Engineer: The target is a zinc-finger domain-containing protein from Paenibacillus, possibly just one domain of it. The site is a largely helical surface, and the binder is a nanobody.

Target: MKAEVRRERVKLLMEIDRIQQPCDGCRTRAHFNNLKDATGLSHACKACPVGKKLSQYGNKLLKLT

Starting nanobody: QVQLVESGGGLVQAGGSLRLSCAASGSILSTNFVGWYRQAPGKQRELVAAIIARWFGVYADSVKGRFTISRGNAKNTVYLQMNSLSVEDTAVYYCAANVRGLDSNFDDPEDYDYWGQGTQVTVSS

Predicted structure:
């Protein structure tokens, strides 16, 4: 991995971590985890504003490898 | 020191579902990668899915839409929900963890420091 690409990956990972901070206490995640319903959790997070932003950053991250 | 224990593997009919669990002893905290890899006979170990930066899941193209990775409420357990299974999903599934920091490659098995023993998933037609 080239040094420039590595630095950009680190920046994206730090931003993804920052964006996720409100999710640490998410009751919706806890609810679906208690039900063992990962598919339901995934659908709920995709509808969430935080989840939509994460998808954009995640797509950038996957293209850098 | 981190120890990883997989569970939930087994035999399932095509079209069926399984839920794999990976329990970690010790801290595999929010900035590390935790992932599922699989290895079919005669093939190289390949990434299935990984949690990066606490909650965010990434997936191999071959499993997108069928598999979902998630982290438990206590953050020390990772799950792989596998739906719409086919015979091509037959493999030993390994849980792996990276504790080296953000400049690691989540999609390179050489960048994972800890591995579970593996759990067999067999999909019958």
């Amino acid at each position: 991995m080239k040094a420039e690409v590595r630095r950009e990956r680190v920046k994206l990972l730090m931003e993804i971590d920052r964006i996720q901070q409100p999710c640490d206490g998410c009751r919706t995640r806890a609810h679906f985890n208690n039900l063992k319903d990962a598919t339901g959790l995934s659908h709920a997070c995709k509808a969430c504003p935080v989840g939509k932003k994460l998808s954009q950053y995640g797509n950038k991250l996957l293209k850098l490898t | 020191q981190v120890q990883l224990v997989e569970s939930g593997g087994g035999l399932v009919q095509a079209g069926g579902s399984l839920r794999l669990s990976c329990a970690a002893s010790g801290s595999i905290l929010s900035t590390n990668f935790v992932g599922w890899y699989r290895q079919a006979p005669g093939k190289q170990r390949e990434l299935v899915a990984a949690i990066i930066a606490r909650w965010f899941g990434v997936y191999a193209d071959s499993v997108k839409g069928r598999f979902t990775i998630s982290r438990g409420n206590a953050k020390n357990t990772v799950y792989l929900q596998m739906n719409s299974l086919s015979v091509e999903d037959t493999a030993v599934y390994y849980c792996a963890a990276n504790v080296r920091g953000l400049d690691s490659n989540f999609d390179d098995p050489e960048d994972y420091d800890y591995w579970g023993q593996g759990t067999q998933v067999t999909v019958s037609s």

Analyst: All structures and outcomes here are predictions, and none comes from measurement. Numbering runs sequentially along each chain, without an antibody scheme. Substitutions are always in the binder, and each round is compared with the reference, the best design so far.

Engineer: What happens with Trp55→Glu, Phe56→His and Val58→Phe in CDR2?

Analyst: Trp55 lies against target Cys23, Asp24 and Arg29, hydrogen bonding to Asp24 and, through its backbone, Gln20. Phe56 meets target Ile16, Gln20, Leu54 and Gly58, while Val58 touches Leu62. The variant ranks far lower, with no reliable pose. Losing hydrophobic bulk at 55 and 56 may contribute, but the substitutions cannot be separated.

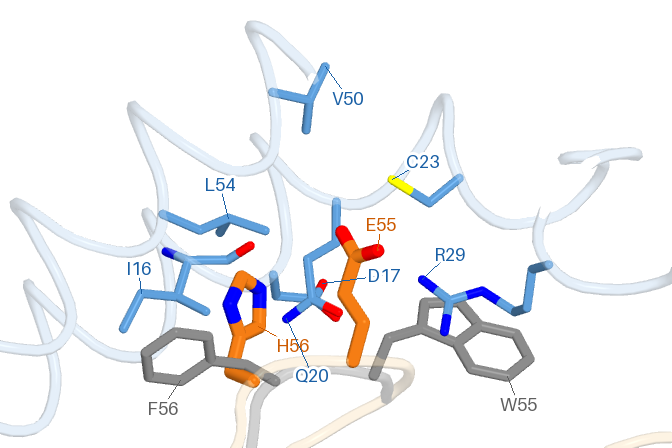
Phe56→His and Trp55→Glu, overlaid on the reference pose near target Ile16, Gln20 and Arg29, with old side chains gray, new ones orange and target residues blue. Here and below, any dashes link polar atoms that lie close in one sampled model; a bond that most other predictions lack is treated as absent in the text.

Engineer: And Phe56→Arg, with Asp103→Thr and Asn105→Arg in CDR3?

Analyst: Phe56 occupies that mostly nonpolar patch, while Asp103 contacts target Arg6 and Asn105 hydrogen bonds to target Arg9. Predicted affinity is much lower, and the binder's placement is uncertain. Added positive charge could suit neither the patch nor the target's arginines.

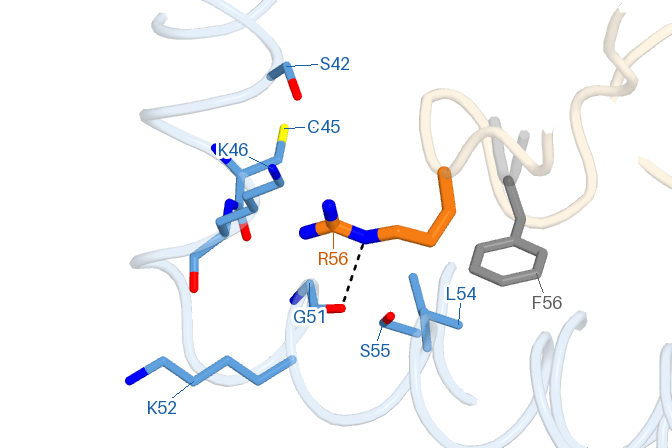
Phe56→Arg with target Lys46, Leu54 and Ser55.

Engineer: How about Trp55→Met with Leu102→Arg?

Analyst: Trp55 sits by target Cys23, Asp24 and Arg29, and CDR3's Leu102 rests on target Leu13 and Met14. This pair ranks lower. There is no dependable pose to inspect, though removing a ring and placing charge beside nonpolar residues are both plausible costs.

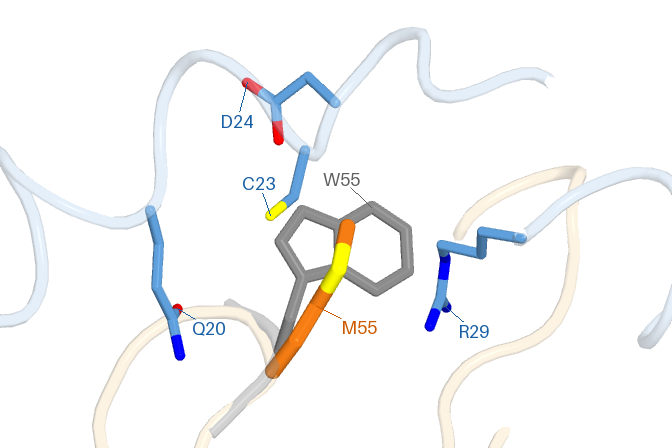
Trp55→Met with target Gln20, Cys23, Asp24 and Arg29.

Engineer: What does Phe106→Tyr do alone?

Analyst: Phe106, in CDR3, touches target Arg9, Leu61 and Leu62. The ranking is essentially unchanged, so the starting design remains the reference. Tyrosine keeps only Arg9, while binder Arg54 picks up target Gln20. The added hydroxyl appears tolerated.

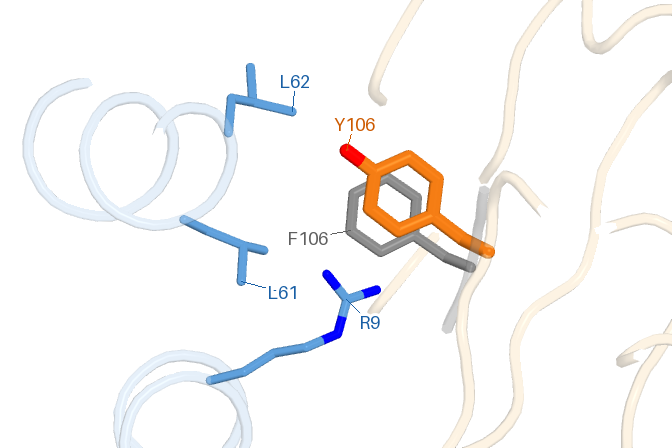
Phe106→Tyr with target Arg9, Leu61 and Leu62.

Engineer: And Trp55→Tyr alone?

Analyst: Tryptophan hydrogen bonds to target Gln20 and Asp24 and packs against Cys23, Asp24 and Arg29. With tyrosine, predicted affinity is higher, making this the reference. Both hydrogen bonds persist, and packing shifts from Asp24 to Gln20. A smaller ring that still donates a hydrogen bond may fit better, even though contacts with target Leu54, Leu61 and Leu62 lapse elsewhere.

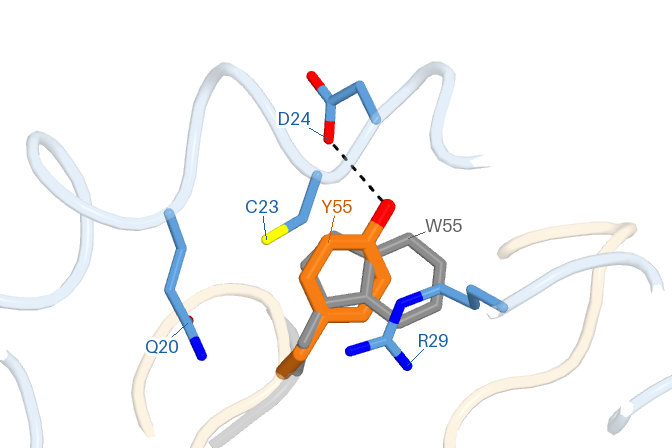
Trp55→Tyr with target Gln20, Cys23, Asp24 and Arg29.

Engineer: What about Tyr55→Phe with Asn105→Pro?

Analyst: Tyr55 has those bonds to target Gln20 and Asp24, whereas Asn105 only grazes target Met1 and Arg9. The design ranks lower and adopts a different pose. Phe55 retains Cys23 and Arg29 without the hydrogen bonds, and Pro105 has no lasting contact. Either the missing hydroxyl or proline's constraint on the loop could be responsible.

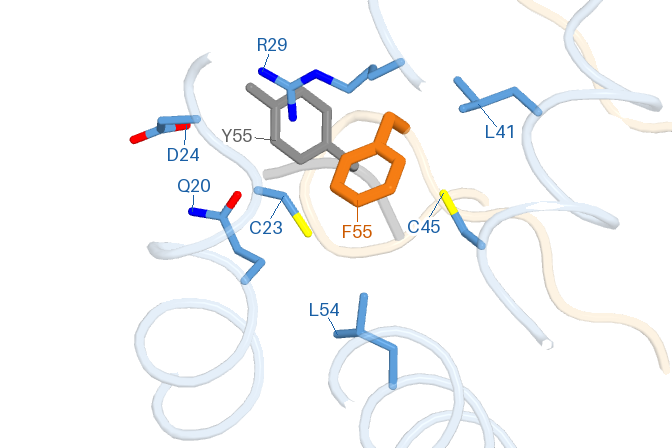
Tyr55→Phe with target Cys23, Asp24 and Arg29.

Engineer: How do Ser104→Ala and Phe106→Tyr fare together?

Analyst: In CDR3, Ser104 brushes target Arg6, and Phe106 leans on target Arg9. The pair ranks higher, and both are carried forward. Ala104's backbone hydrogen bonds to Arg9, which Tyr106 still touches. Since Phe106→Tyr is neutral in the starting design, alanine may be helping to position the loop, although a joint effect remains possible.

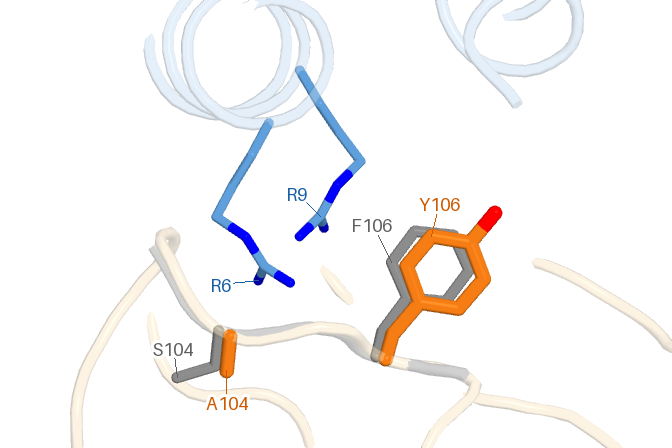
Phe106→Tyr and Ser104→Ala with target Arg6 and Arg9.

Engineer: What follows from Tyr55→Lys and Asp103→Gln?

Analyst: Tyr55 engages target Gln20, Cys23, Asp24 and Arg29, while Asp103 skims target Arg6, Arg9 and Val10. Predicted affinity is far lower, and no trustworthy pose emerges. Lysine might pair with Asp24, but it lacks the ring and could repel Arg29. Its share of the loss is not isolated.

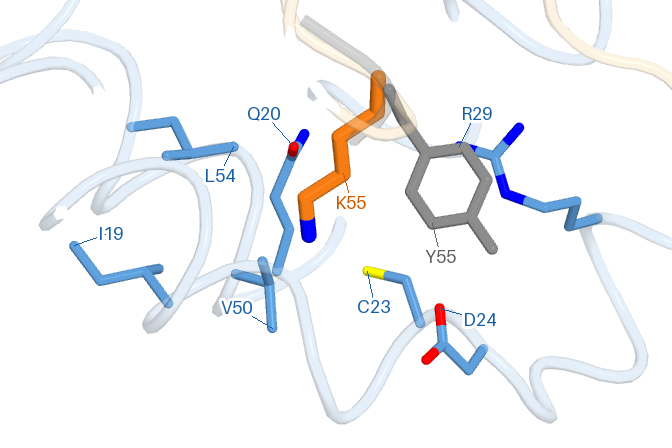
Tyr55→Lys, overlaid on the reference pose near target Gln20, Asp24 and Arg29.

Engineer: And Val58→Ile, Leu102→Tyr and Asp103→Tyr?

Analyst: Val58 now has no consistent partner, Leu102 covers target Val10, Leu13 and Met14, and Asp103 is only loosely near target Arg6. This combination ranks higher and becomes the reference. Tyr102 keeps leucine's contacts and reaches target Asp17. Tyr103 packs against Arg6 and bonds to it through the backbone, while Ile58 stays unengaged. The rings may cover more of the helix, but no substitution earns sole credit.

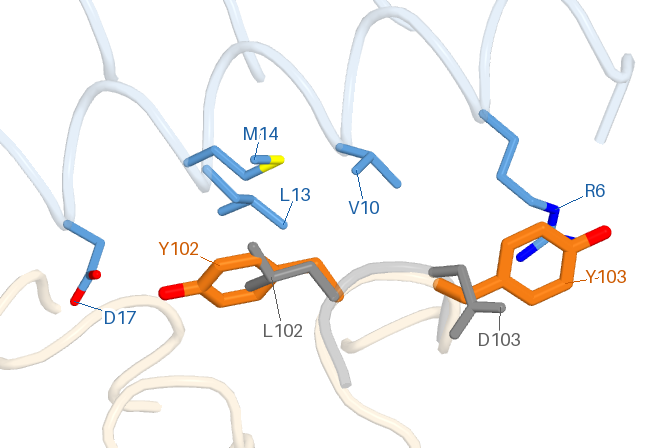
Leu102→Tyr and Asp103→Tyr with target Arg6, Val10, Leu13, Met14 and Asp17.

Engineer: What comes of Ala53→Val with Asp111→Glu?

Analyst: Ala53, in CDR2, touches target Ile16, and CDR3's Asp111 has no regular contact. Predicted affinity is higher, so both join the reference. Val53 spans target Leu13, Ile16 and Asp17, while Glu111 remains free. Binder Tyr102 gains a hydrogen bond to Asp17 as binder Ser30 loses one, and Tyr103's bond to target Arg6 goes. Fuller packing by valine is the likelier explanation, though it is not tested alone.

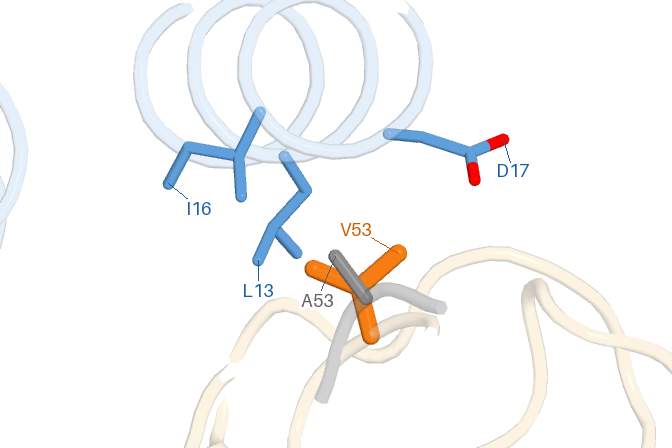
Ala53→Val with target Leu13, Ile16 and Asp17.

Engineer: How about Phe33→Ser, Ile52→Val and Asn105→Tyr?

Analyst: Phe33, in CDR1, has no persistent contact here, CDR2's Ile52 meets target Leu13, and Asn105 meets target Met1. The variant ranks about level, and the reference stands. Ser33 is unengaged, Val52 keeps Leu13, and Tyr105 adds target Arg6 to Met1. These positions seem to have some latitude, and extra contact need not raise the ranking.

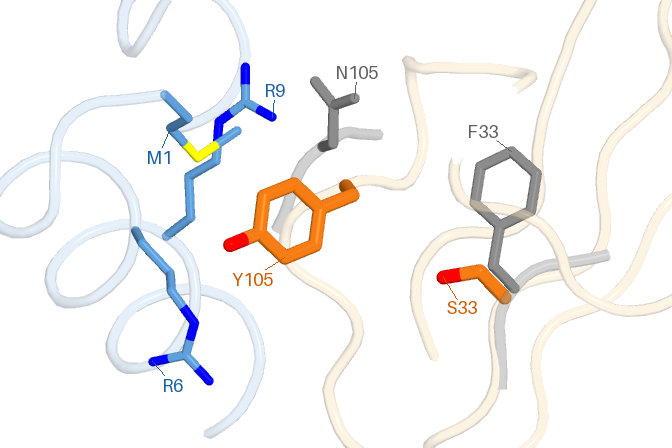
Asn105→Tyr and Phe33→Ser with target Met1, Arg6 and Arg9.

Engineer: What does Tyr55→Asn do?

Analyst: Tyr55 lies against target Gln20, Cys23 and Arg29 and hydrogen bonds to Asp24. With asparagine, predicted affinity is far lower. Asn55 keeps the backbone bond to Gln20 and both touches and bonds to Arg29, but loses Cys23 and Asp24. Binder Lys75 also loses its salt bridge to Asp24. A short amide apparently cannot replace the ring's surface and reach.

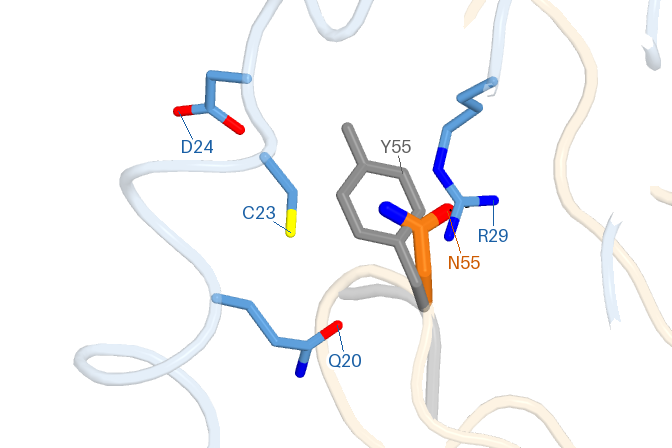
Tyr55→Asn with target Gln20, Cys23, Asp24 and Arg29.

Engineer: And Leu29→Phe, in CDR1?

Analyst: Leu29 makes no sustained contact with the target. Predicted affinity is about the same, so the reference is kept. Phenylalanine finds no partner either, which suggests that this position lies outside the working interface.

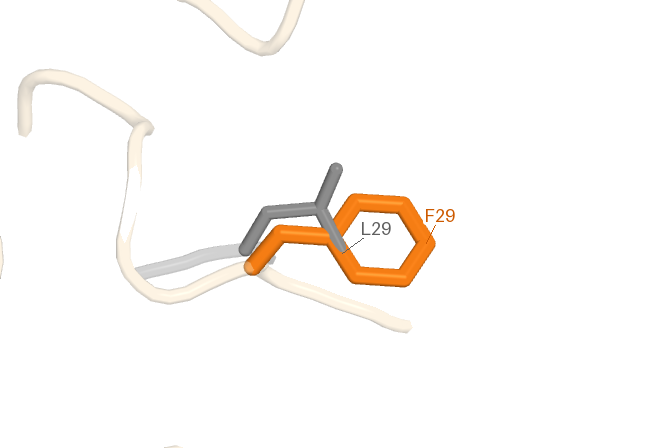
Leu29→Phe, with no target residue close enough to draw.

Engineer: What about Val53→Lys with Tyr102→Lys?

Analyst: Val53 covers target Leu13, Ile16 and Asp17, and Tyr102 covers target Val10, Leu13, Met14 and Asp17. The result ranks lower. Lys53 keeps valine's partners, but Lys102 only skirts target Arg6 and Val10, and binder Ile52 loses Leu13. Neither lysine forms a salt bridge with Asp17, so packing is probably lost without an electrostatic return.

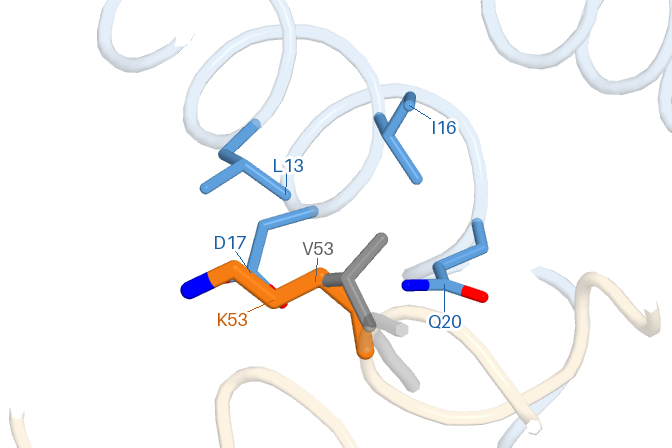
Val53→Lys with target Leu13, Ile16, Asp17 and Gln20.

Engineer: How does Phe56→Met compare?

Analyst: Phe56 now nestles among target Ile16, Leu54 and Leu61. Methionine gives lower predicted affinity. It keeps Ile16 and makes a backbone hydrogen bond to target Gln20, but loses both leucines. Hydrophobicity alone seems insufficient, and a broad, rigid ring probably bridges this patch better than a flexible chain.

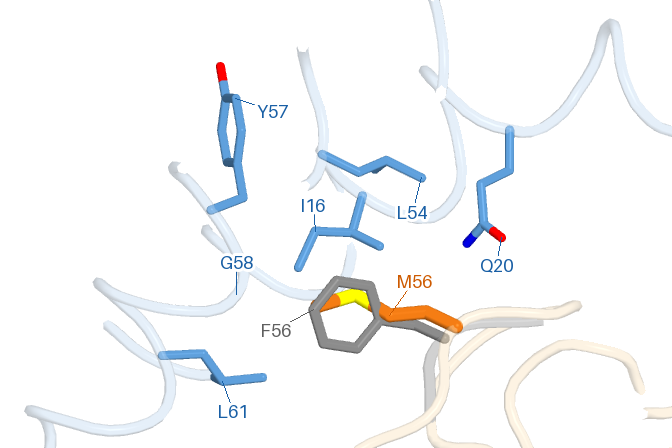
Phe56→Met with target Ile16, Gln20, Leu54 and Leu61.

Engineer: What happens with Tyr55→Trp, Tyr102→Leu and Ala104→Gly?

Analyst: Besides their packing, Tyr55 bonds to target Gln20 and Asp24, Tyr102 to target Asp17, and Ala104 to target Arg9. This design ranks lower. Trp55 keeps the hydrogen bonds but loses target Cys23, Leu102 has no stable contact, and Gly104 hardly reaches target Arg6 and Leu13. A looser CDR3 may contribute, as may undoing the earlier gain at 55.

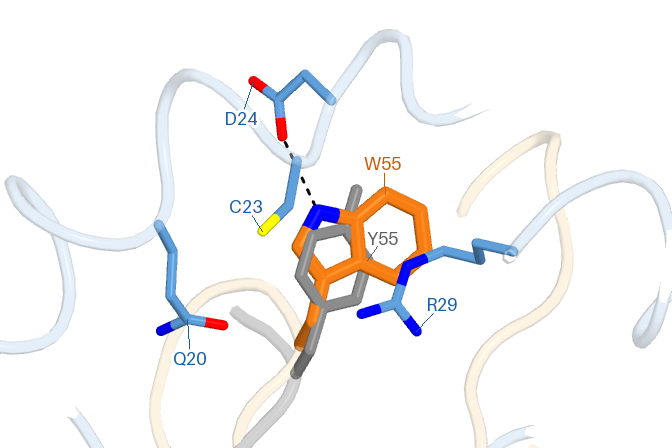
Tyr55→Trp with target Gln20, Cys23, Asp24 and Arg29.

Engineer: And Thr31→Gly, Ala104→Asp and Tyr106→Asp?

Analyst: Thr31, in CDR1, lightly touches target Asp17. Ala104 contacts target Arg6 and Arg9, while Tyr106 rests on target Arg9, Leu13 and Leu61 and bonds to Leu61's backbone. Predicted affinity is much lower. Gly31 and Asp104 hold no contact, Asp106 merely grazes Arg9, and binder Asp107 loses its salt bridge to that arginine. Extra negative charge seems a poor replacement for packing, even beside arginines, though the individual effects are unresolved.

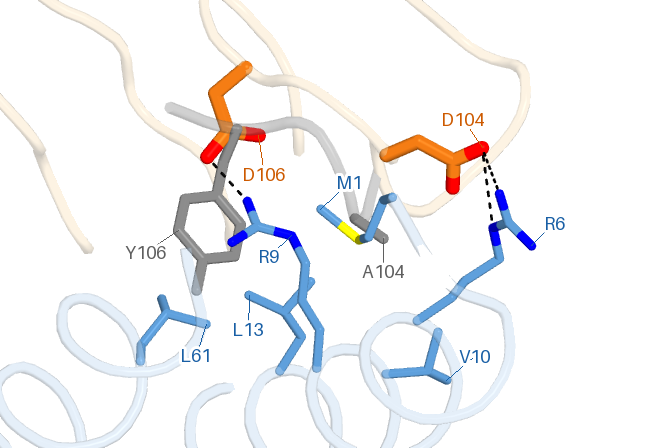
Ala104→Asp and Tyr106→Asp with target Arg6, Arg9, Leu13 and Leu61.

Engineer: Which design is best overall?

Analyst: The reference carrying Ala53→Val, Trp55→Tyr, Val58→Ile, Leu102→Tyr, Asp103→Tyr, Ser104→Ala, Phe106→Tyr and Asp111→Glu. It ranks far higher than the start, and its interface is predicted with confidence.

Final nanobody: QVQLVESGGGLVQAGGSLRLSCAASGSILSTNFVGWYRQAPGKQRELVAAIIVRYFGIYADSVKGRFTISRGNAKNTVYLQMNSLSVEDTAVYYCAANVRGYYANYDDPEEYDYWGQGTQVTVSS

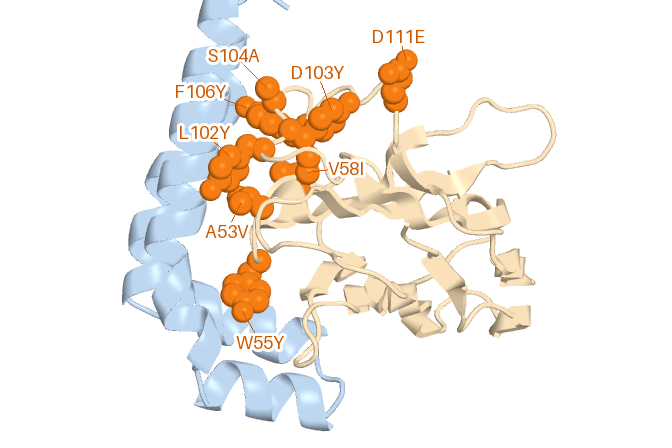
The whole final complex, with the target pale blue, the binder pale orange and side chains that differ from the start as orange spheres.

Engineer: So what does this target want from a binder?

Analyst: The clearest preferences come from single substitutions in CDR2. The predictions favor tyrosine at 55, packing by target Cys23 and Arg29 while hydrogen bonding to Asp24, and phenylalanine at 56 for the nonpolar patch of target Ile16, Leu54 and Leu61.

With less certainty, because they come in combinations, they favor valine at 53 and tyrosine at 102 along the target helix bearing Leu13 and Asp17, and tyrosine at 103 with alanine at 104 near target Arg6 and Arg9. Either phenylalanine or tyrosine appears acceptable at 106. Salt bridges link binder Arg54 to target Asp17 and Asp24, binder Lys75 to Asp24, and binder Asp107 to target Arg9, while the framework meets target Asn33, Asn34, Lys36 and Ala38. No round varies those binder residues.

The predictions argue against giving up the rings at 55 and 56, or putting charge where the binder packs. Every variant that introduces a charged residue at 53, 55, 56, 102, 104 or 106 ranks lower, although each carries more than one substitution.